Scientist: How does a binder cover an oily patch of protein while also satisfying the arginines and aspartate around its edge? The target is a polyketide cyclase from Hyphomicrobiales, and the binder is a helical minibinder of 93 residues.

The target sequence is: MSQRIIETTIEIAAPVETVWRALVDFPSYPQWSRFILSIDGEARRGAPLAVRLDDGGGGVMLMRPRIVAFDEAVELRWRGVVGARFLFTGEHSFRLEPLSETVTRFAQKEAFGGMLVPLFWKRLDTHTRRAFHSFNSALRERAEALAPAG

The starting binder is: SKIEKKLFKQLDELIEEAKKGKGKKKVAFKALKVIKKAIKEGVDEKELKKKIKDLVRALVKGHPREADFEEMVKKGNLFSLMMAVLQAIDILN

Predicted complex (target, then binder):
Amino acid sequence: MSQRIIETTIEIAAPVETVWRALVDFPSYPQWSRFILSIDGEARRGAPLAVRLDDGGGGVMLMRPRIVAFDEAVELRWRGVVGARFLFTGEHSFRLEPLSETVTRFAQKEAFGGMLVPLFWKRLDTHTRRAFHSFNSALRERAEALAPAG
Amino acid sequence: SKIEKKLFKQLDELIEEAKKGKGKKKVAFKALKVIKKAIKEGVDEKELKKKIKDLVRALVKGHPREADFEEMVKKGNLFSLMMAVLQAIDILN
Repeated sequence: MSQRIIETTIEIAAPVETVWRALVDFPSYPQWSRFILSIDGEARRGAPLAVRLDDGGGGVMLMRPRIVAFDEAVELRWRGVVGARFLFTGEHSFRLEPLSETVTRFAQKEAFGGMLVPLFWKRLDTHTRRAFHSFNSALRERAEALAPAG
Repeated sequence: SKIEKKLFKQLDELIEEAKKGKGKKKVAFKALKVIKKAIKEGVDEKELKKKIKDLVRALVKGHPREADFEEMVKKGNLFSLMMAVLQAIDILN
């Protein structure tokens, strides 16, 4: 298997539609998001994106992936190739699962491919997991603030 | 160490080649190999990062996306800096 995968999940006390709305509202990311500092591009399948990521050391990493899945309230997924497919690829996905009318399971996953991945794996594994937890907490906070009062 | 000094000298030579402005894509590939070995050998990370920053700046000097690369490298960690080298390869033809 030439792919290495990092996946995290959390439960968010908000309806799946509310979580989805927060997730795909790209212009709002600078207001609430951590790790994924900004996303420029249209929220639709096929759209090219410019994504600014916190690199964990006070710097910014710029990535230019393309949306490859955009399934309403189910999945947002994008894919990028850097240098060449054999060198480095990343496929980032967000999946939503309604557990009830008011609770959503949110999964964030990155599938890394390419010959340079093993060289950085310990750093990628550690940083990506930490970054995903930070993003997940920020999205939970945002979505729960947007959720209808019960 | 002796291997560390050799690898840093090789990177210095590649940085100077990049500044000359021809063969930049080939220089970037050569540098990628040296950087990979340097990481595996556990060289001083602070010095390695400095050299990668200098390399990327030389590679992308004058390119329309130069400012994007500067944003990535000025405070980049080792992974971000390697990604910048890979992205430079993408734009240098």

Colleague: Every structure and every shift in binding here is computed, not measured. Mutations are always in the binder, and each design is compared with the incumbent, the best so far.

Scientist: What is the expected effect of I to L at position 39, F to N at 79, L to I at 86 and D to Y at 90?

Colleague: They are expected to diminish binding. Binder F79 nestles among target M61, F88, F120 and L124, a hydrophobic cluster that small, polar asparagine hardly reaches. Position 39 also loses its hold on target L119 and F120, and Y90 drops a hydrogen bond to the target's G83 backbone. Any of these could contribute.

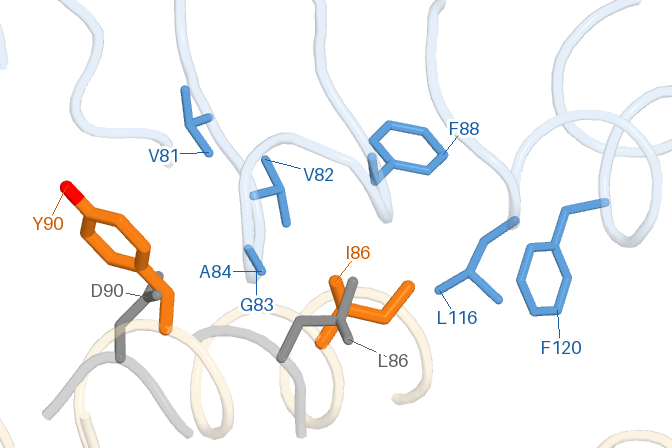
L to I at position 86 and D to Y at 90 near target V82 and G83, with old side chains gray, new ones orange and target residues blue. Here and below, any dashes link polar atoms that lie close in one sampled model; some don't hold up in repeat predictions, and the text doesn't count them.

Scientist: Which way does affinity move with F to W at position 29, G to Y at 76, F to A at 79 and S to I at 80?

Colleague: Sharply downward, by prediction, and no reliable bound arrangement emerges. Plausible causes include removing the ring at 79 and the hydroxyl at 80 that bonds to target D55.

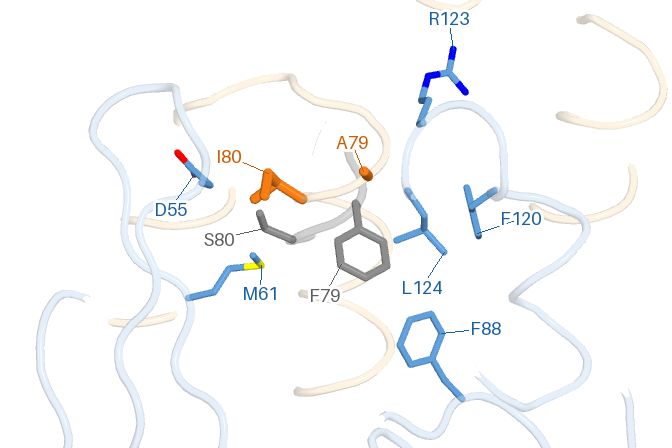
F to A at position 79 and S to I at 80, with target D55, M61 and F120.

Scientist: Would Q to E at position 10, D to E at 68, L to A at 86 and D to E at 90 give me a better binder?

Colleague: No, an equivalent one is predicted. The longer acids preserve the salt bridge from 68 to target R64 and the hydrogen bond from 90 to target G83. Alanine at 86 keeps target V82 but lets go of L116, suggesting that contact is dispensable.

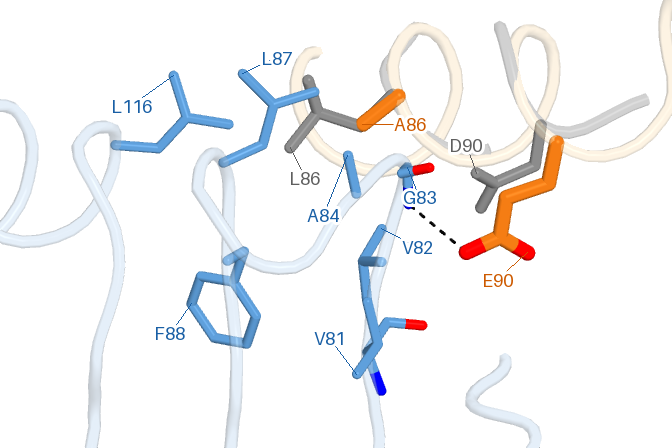
L to A at position 86 and D to E at 90, with target V82, G83 and L116.

Scientist: Choose one label for E to D at position 45, L to E at 78 and D to P at 90: beneficial, detrimental or neutral.

Colleague: Neutral, as modelled. The shorter D45 loses its salt bridge to target R123, but binder E78 forms one, perhaps compensating. Proline gives up the hydrogen bond to target G83.

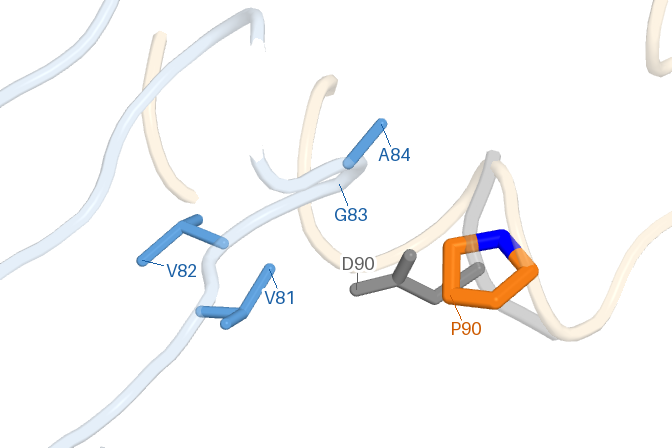
D to P at position 90, beside target V82 and G83.

Scientist: What should I expect from L to P at position 86 alone?

Colleague: Essentially no effect on predicted binding. Proline keeps target V82 and loses L116, while a hydrogen bond appears between its backbone and that of target G83. A large side chain seems unnecessary here.

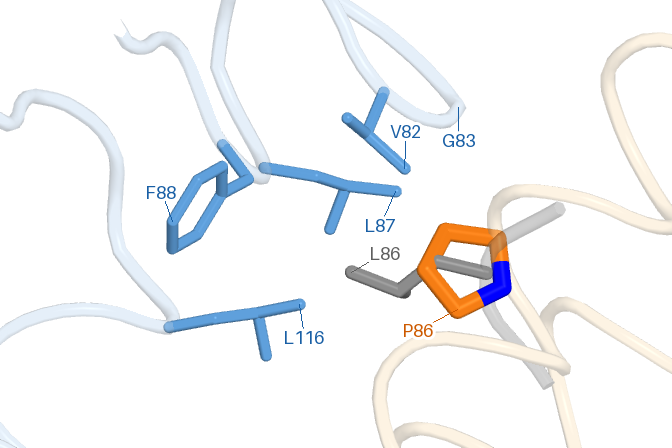
L to P at position 86, with target V82, G83 and L116.

Scientist: Predict the direction for K to E at position 40.

Colleague: Upward; predicted affinity rises, and this becomes the incumbent. Lysine rests against target L119, whereas glutamate only grazes it, so the contacts don't explain the gain. Less positive charge on this lysine-rich helix may suit an arginine-bordered site.

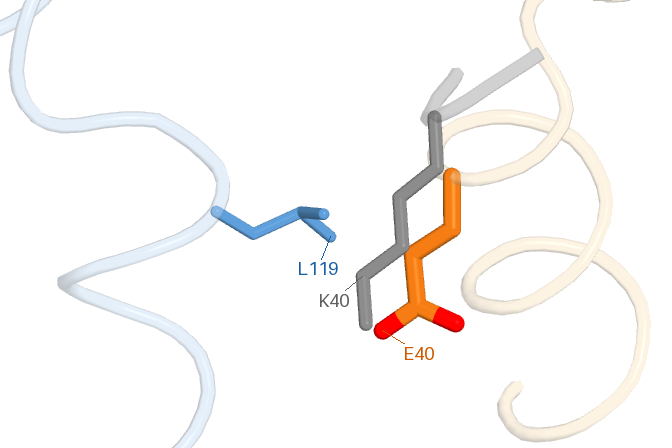
K to E at position 40, beside target L119.

Scientist: Would ordering R to N at position 65, L to K at 86 and D to F at 90 improve on that?

Colleague: No, a far worse binder is predicted, with no dependable model of the complex. Binder L86 lies against target V82, L87 and L116, where burying a lysine's charge could be costly. The other mutations replace residues touching target R64 and G83, so the blame may be shared.

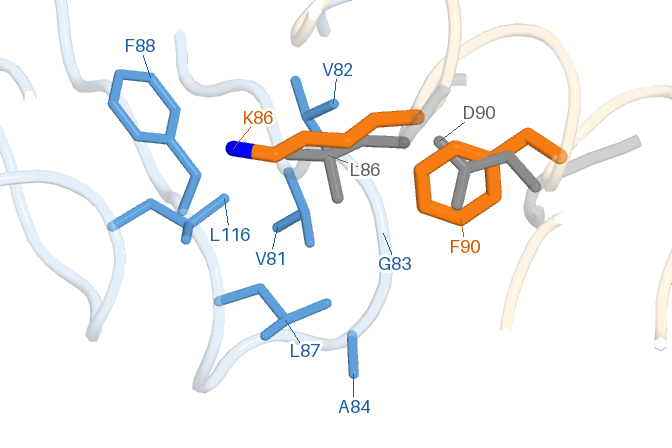
L to K at position 86 and D to F at 90, with target V82, G83 and L87.

Scientist: How would you label E to V at position 40, E to D at 45, D to A at 68 and D to E at 90?

Colleague: Detrimental, by prediction. Alanine at 68 forfeits the salt bridge to target R64 and most contact with L62, while binder D45 falls short of target R123. The favorable glutamate at 40 goes too, although E90 still bonds to target G83.

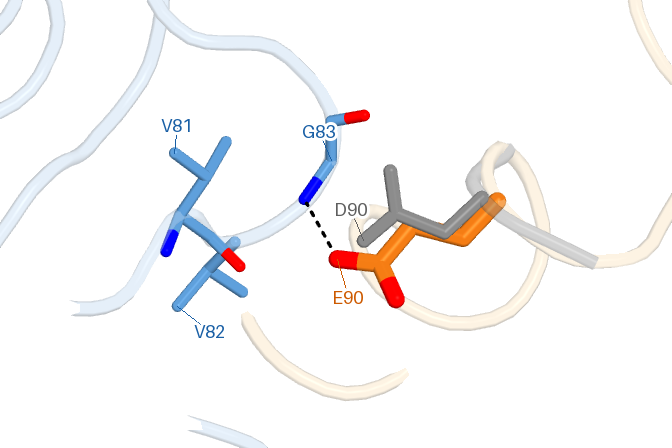
D to E at position 90, with target V82 and G83.

Scientist: What is the expected effect of E to Y at position 71?

Colleague: It is expected to weaken binding. Tyrosine still leans on target V60 but cannot replace glutamate's salt bridge to target R52. As this is the only mutation, the charge pair probably matters.

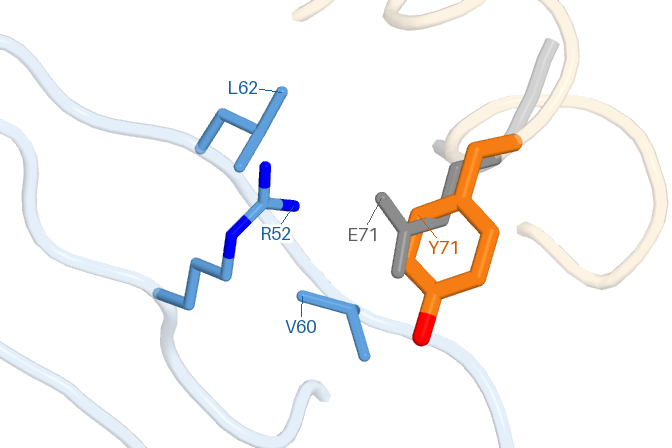
E to Y at position 71, with target R52, V60 and L62.

Scientist: Where does affinity go with L to V at position 32, N to P at 77 and S to T at 80?

Colleague: Upward in the prediction, making this the incumbent. Positions 77 and 80 trade hydrogen bonds with target D55 for packing, proline against target R123 and threonine, with its extra methyl group, against M61. Valine keeps target L116 but releases L87. No single mutation can take the credit.

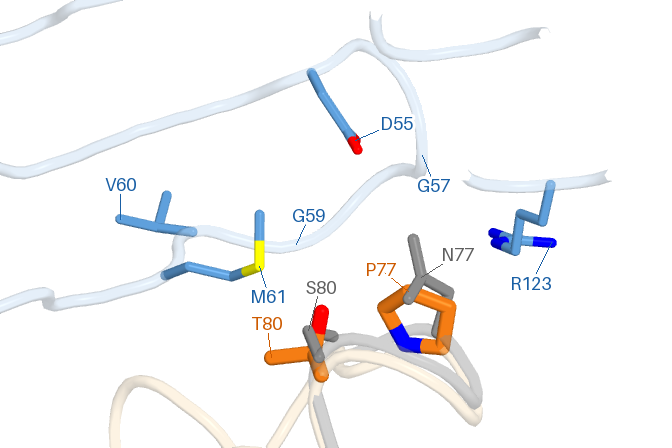
S to T at position 80 and N to P at 77, with target D55, M61 and R123.

Scientist: Would I get a better binder from I to V at position 39, L to E at 78 and D to A at 90?

Colleague: No, a worse one is expected. The shorter valine loses target F120, and alanine loses the bond to target G83. This time binder E78 makes no salt bridge, leaving a charge near the target's oily F120.

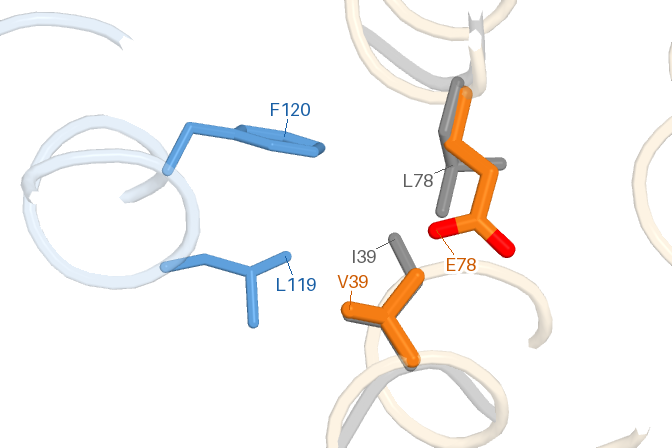
I to V at position 39 and L to E at 78, with target L119 and F120.

Scientist: Which label fits K to H at position 36, I to P at 89 and D to K at 90?

Colleague: Strongly detrimental, as computed. Binder K36 spans target M115, L116 and L119, but histidine reaches only L119. Both the packing from 89 and the hydrogen bond from 90 to target G83 disappear, and proline may also distort the binder's last helix.

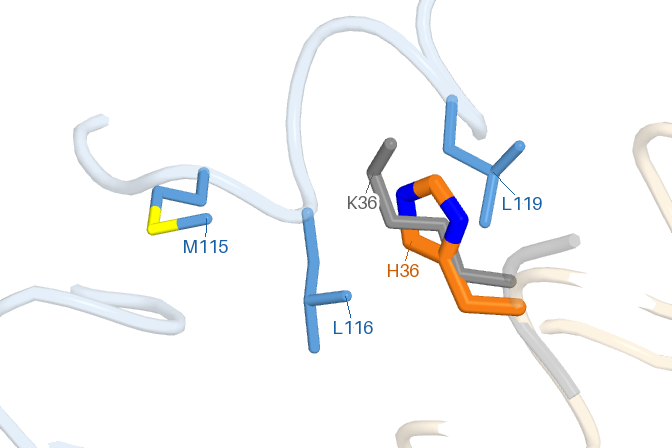
K to H at position 36, with target M115, L116 and L119.

Scientist: What should K to F at position 33 do to binding?

Colleague: No appreciable effect is expected. Lysine has no stable partner on the target, while the ring meets target M115. An added hydrophobic contact at the rim apparently buys little.

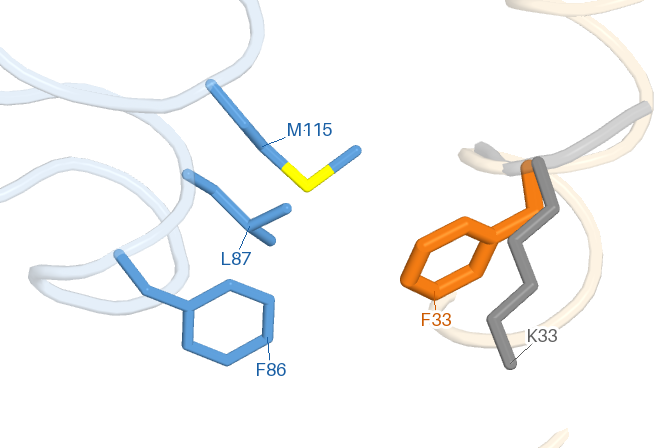
K to F at position 33, with target F86, L87 and M115.

Scientist: Predict the shift for F to R at position 29, K to G at 33, P to N at 77 and L to A at 86.

Colleague: Upward; computed affinity rises, and all four carry forward. The restored N77 hydrogen-bonds with target D55, and binder E45 and D68 regain salt bridges to target R123 and R64. These polar gains may outweigh the packing surrendered at 29 and 86, both of which ease away from target L87. Position 33 makes no lasting contact either way.

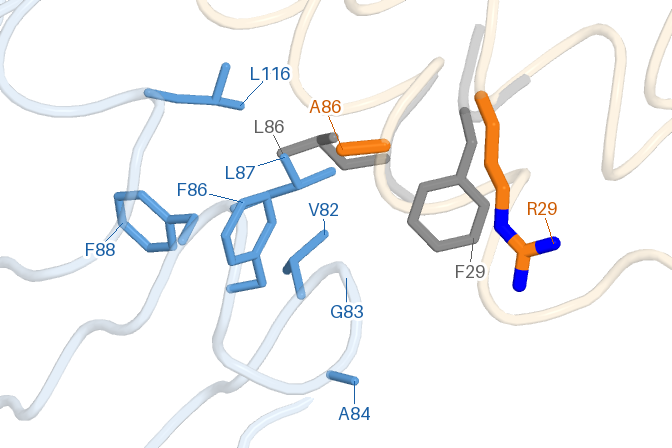
L to A at position 86 and F to R at 29, with target V82, F86 and L87.

Scientist: Would ordering K to M at position 36, L to Y at 78 and A to I at 86 beat the incumbent?

Colleague: No, it is predicted to bind worse. Methionine and isoleucine add hydrophobic contacts, including with target L116, but tyrosine loses leucine's fit against target F120 and R123. Binder E45's salt bridge and a hydrogen bond from binder N77 also go, perhaps cancelling any gain.

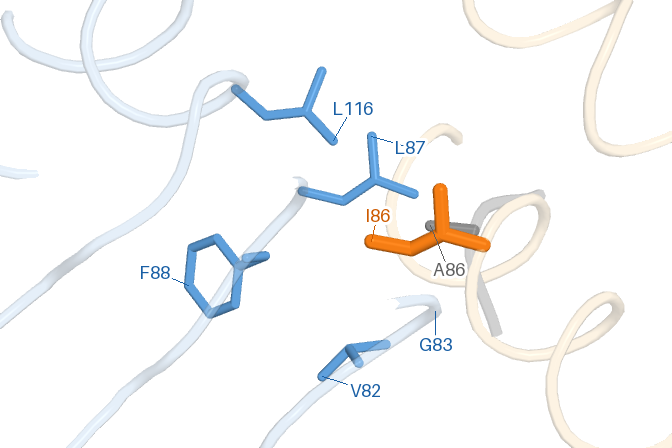
A to I at position 86, with target V82, L87 and L116.

Scientist: Give me a label for E to L at position 40, E to D at 71 and L to A at 78.

Colleague: Highly detrimental, in the prediction. Aspartate keeps the charge at 71 but seems too short for target R52 and V60. Alanine largely withdraws from target F120 and R123, and binder D68 loses target L62 and R64. Leucine at 40 meets target L119 without rescuing the design.

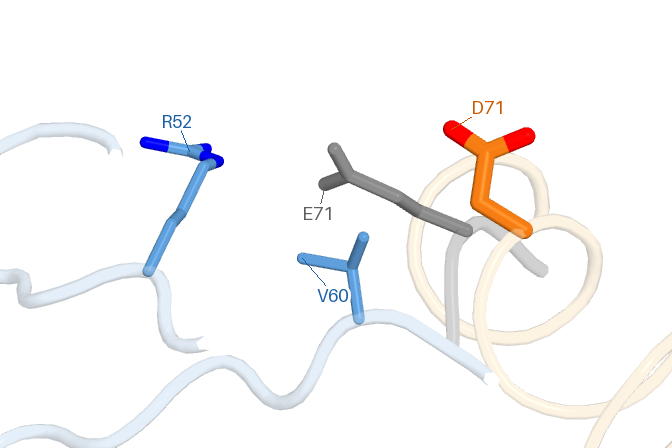
E to D at position 71, with target R52 and V60.

Scientist: What do you expect from I to F at position 35, E to Y at 66, M to L at 72 and T to S at 80?

Colleague: Binding is expected to fall greatly. Branched leucine only brushes target L62, where flexible methionine sits snugly, and binder R65 and D68 part from target R64. Serine retains target D55 and M61. Neither new aromatic residue engages the target, though either might disturb the binder's fold.

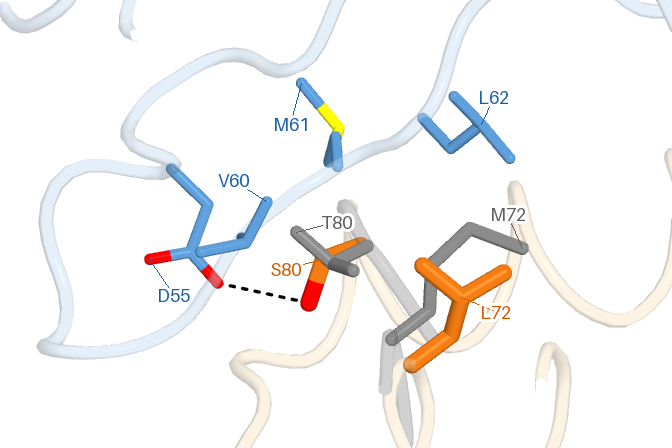
T to S at position 80 and M to L at 72, with target D55, M61 and L62.

Scientist: Which design is best overall?

Colleague: The incumbent carrying R29, V32, G33, E40, T80 and A86, which is predicted to bind far better than the start.

Its sequence is: SKIEKKLFKQLDELIEEAKKGKGKKKVARKAVGVIKKAIEEGVDEKELKKKIKDLVRALVKGHPREADFEEMVKKGNLFTLMMAVAQAIDILN

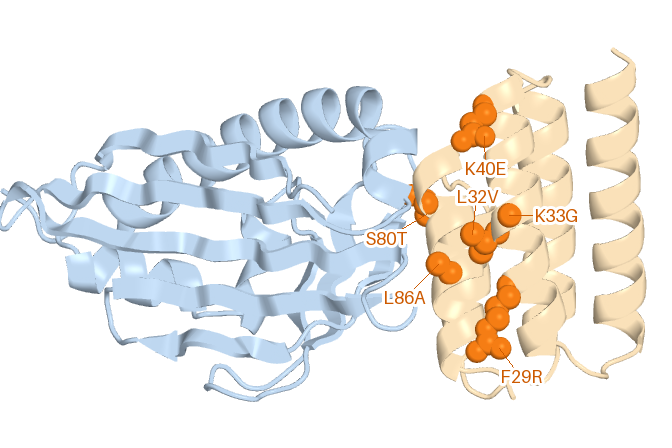
The final complex, with the target pale blue, the binder pale orange and side chains that differ from the start as orange spheres.

Scientist: What does this target want from a binder?

Colleague: The predictions favor a hydrophobic center, with binder F79 and M83 against target M61 and F88, and binder I39, L78 and M82 around target F120. Beside it, binder M72 covers target L62.

Around that center, they favor acids that reach the target's arginines: most clearly E71 for R52, with less isolated support for D68 with R64 and E45 with R123. Binder N77 and T80 hydrogen-bond to target D55, and binder Q87 and D90 to the target's backbone. Glutamate is preferred to lysine at 40, and position 86 can stay small.

Designs that shrink F79, shorten E71 or put lysine at 86 or proline at 89 fare poorly, though always alongside other mutations. Extra hydrophobic contact at the rim brings no dependable predicted gain, particularly when salt bridges are lost with it.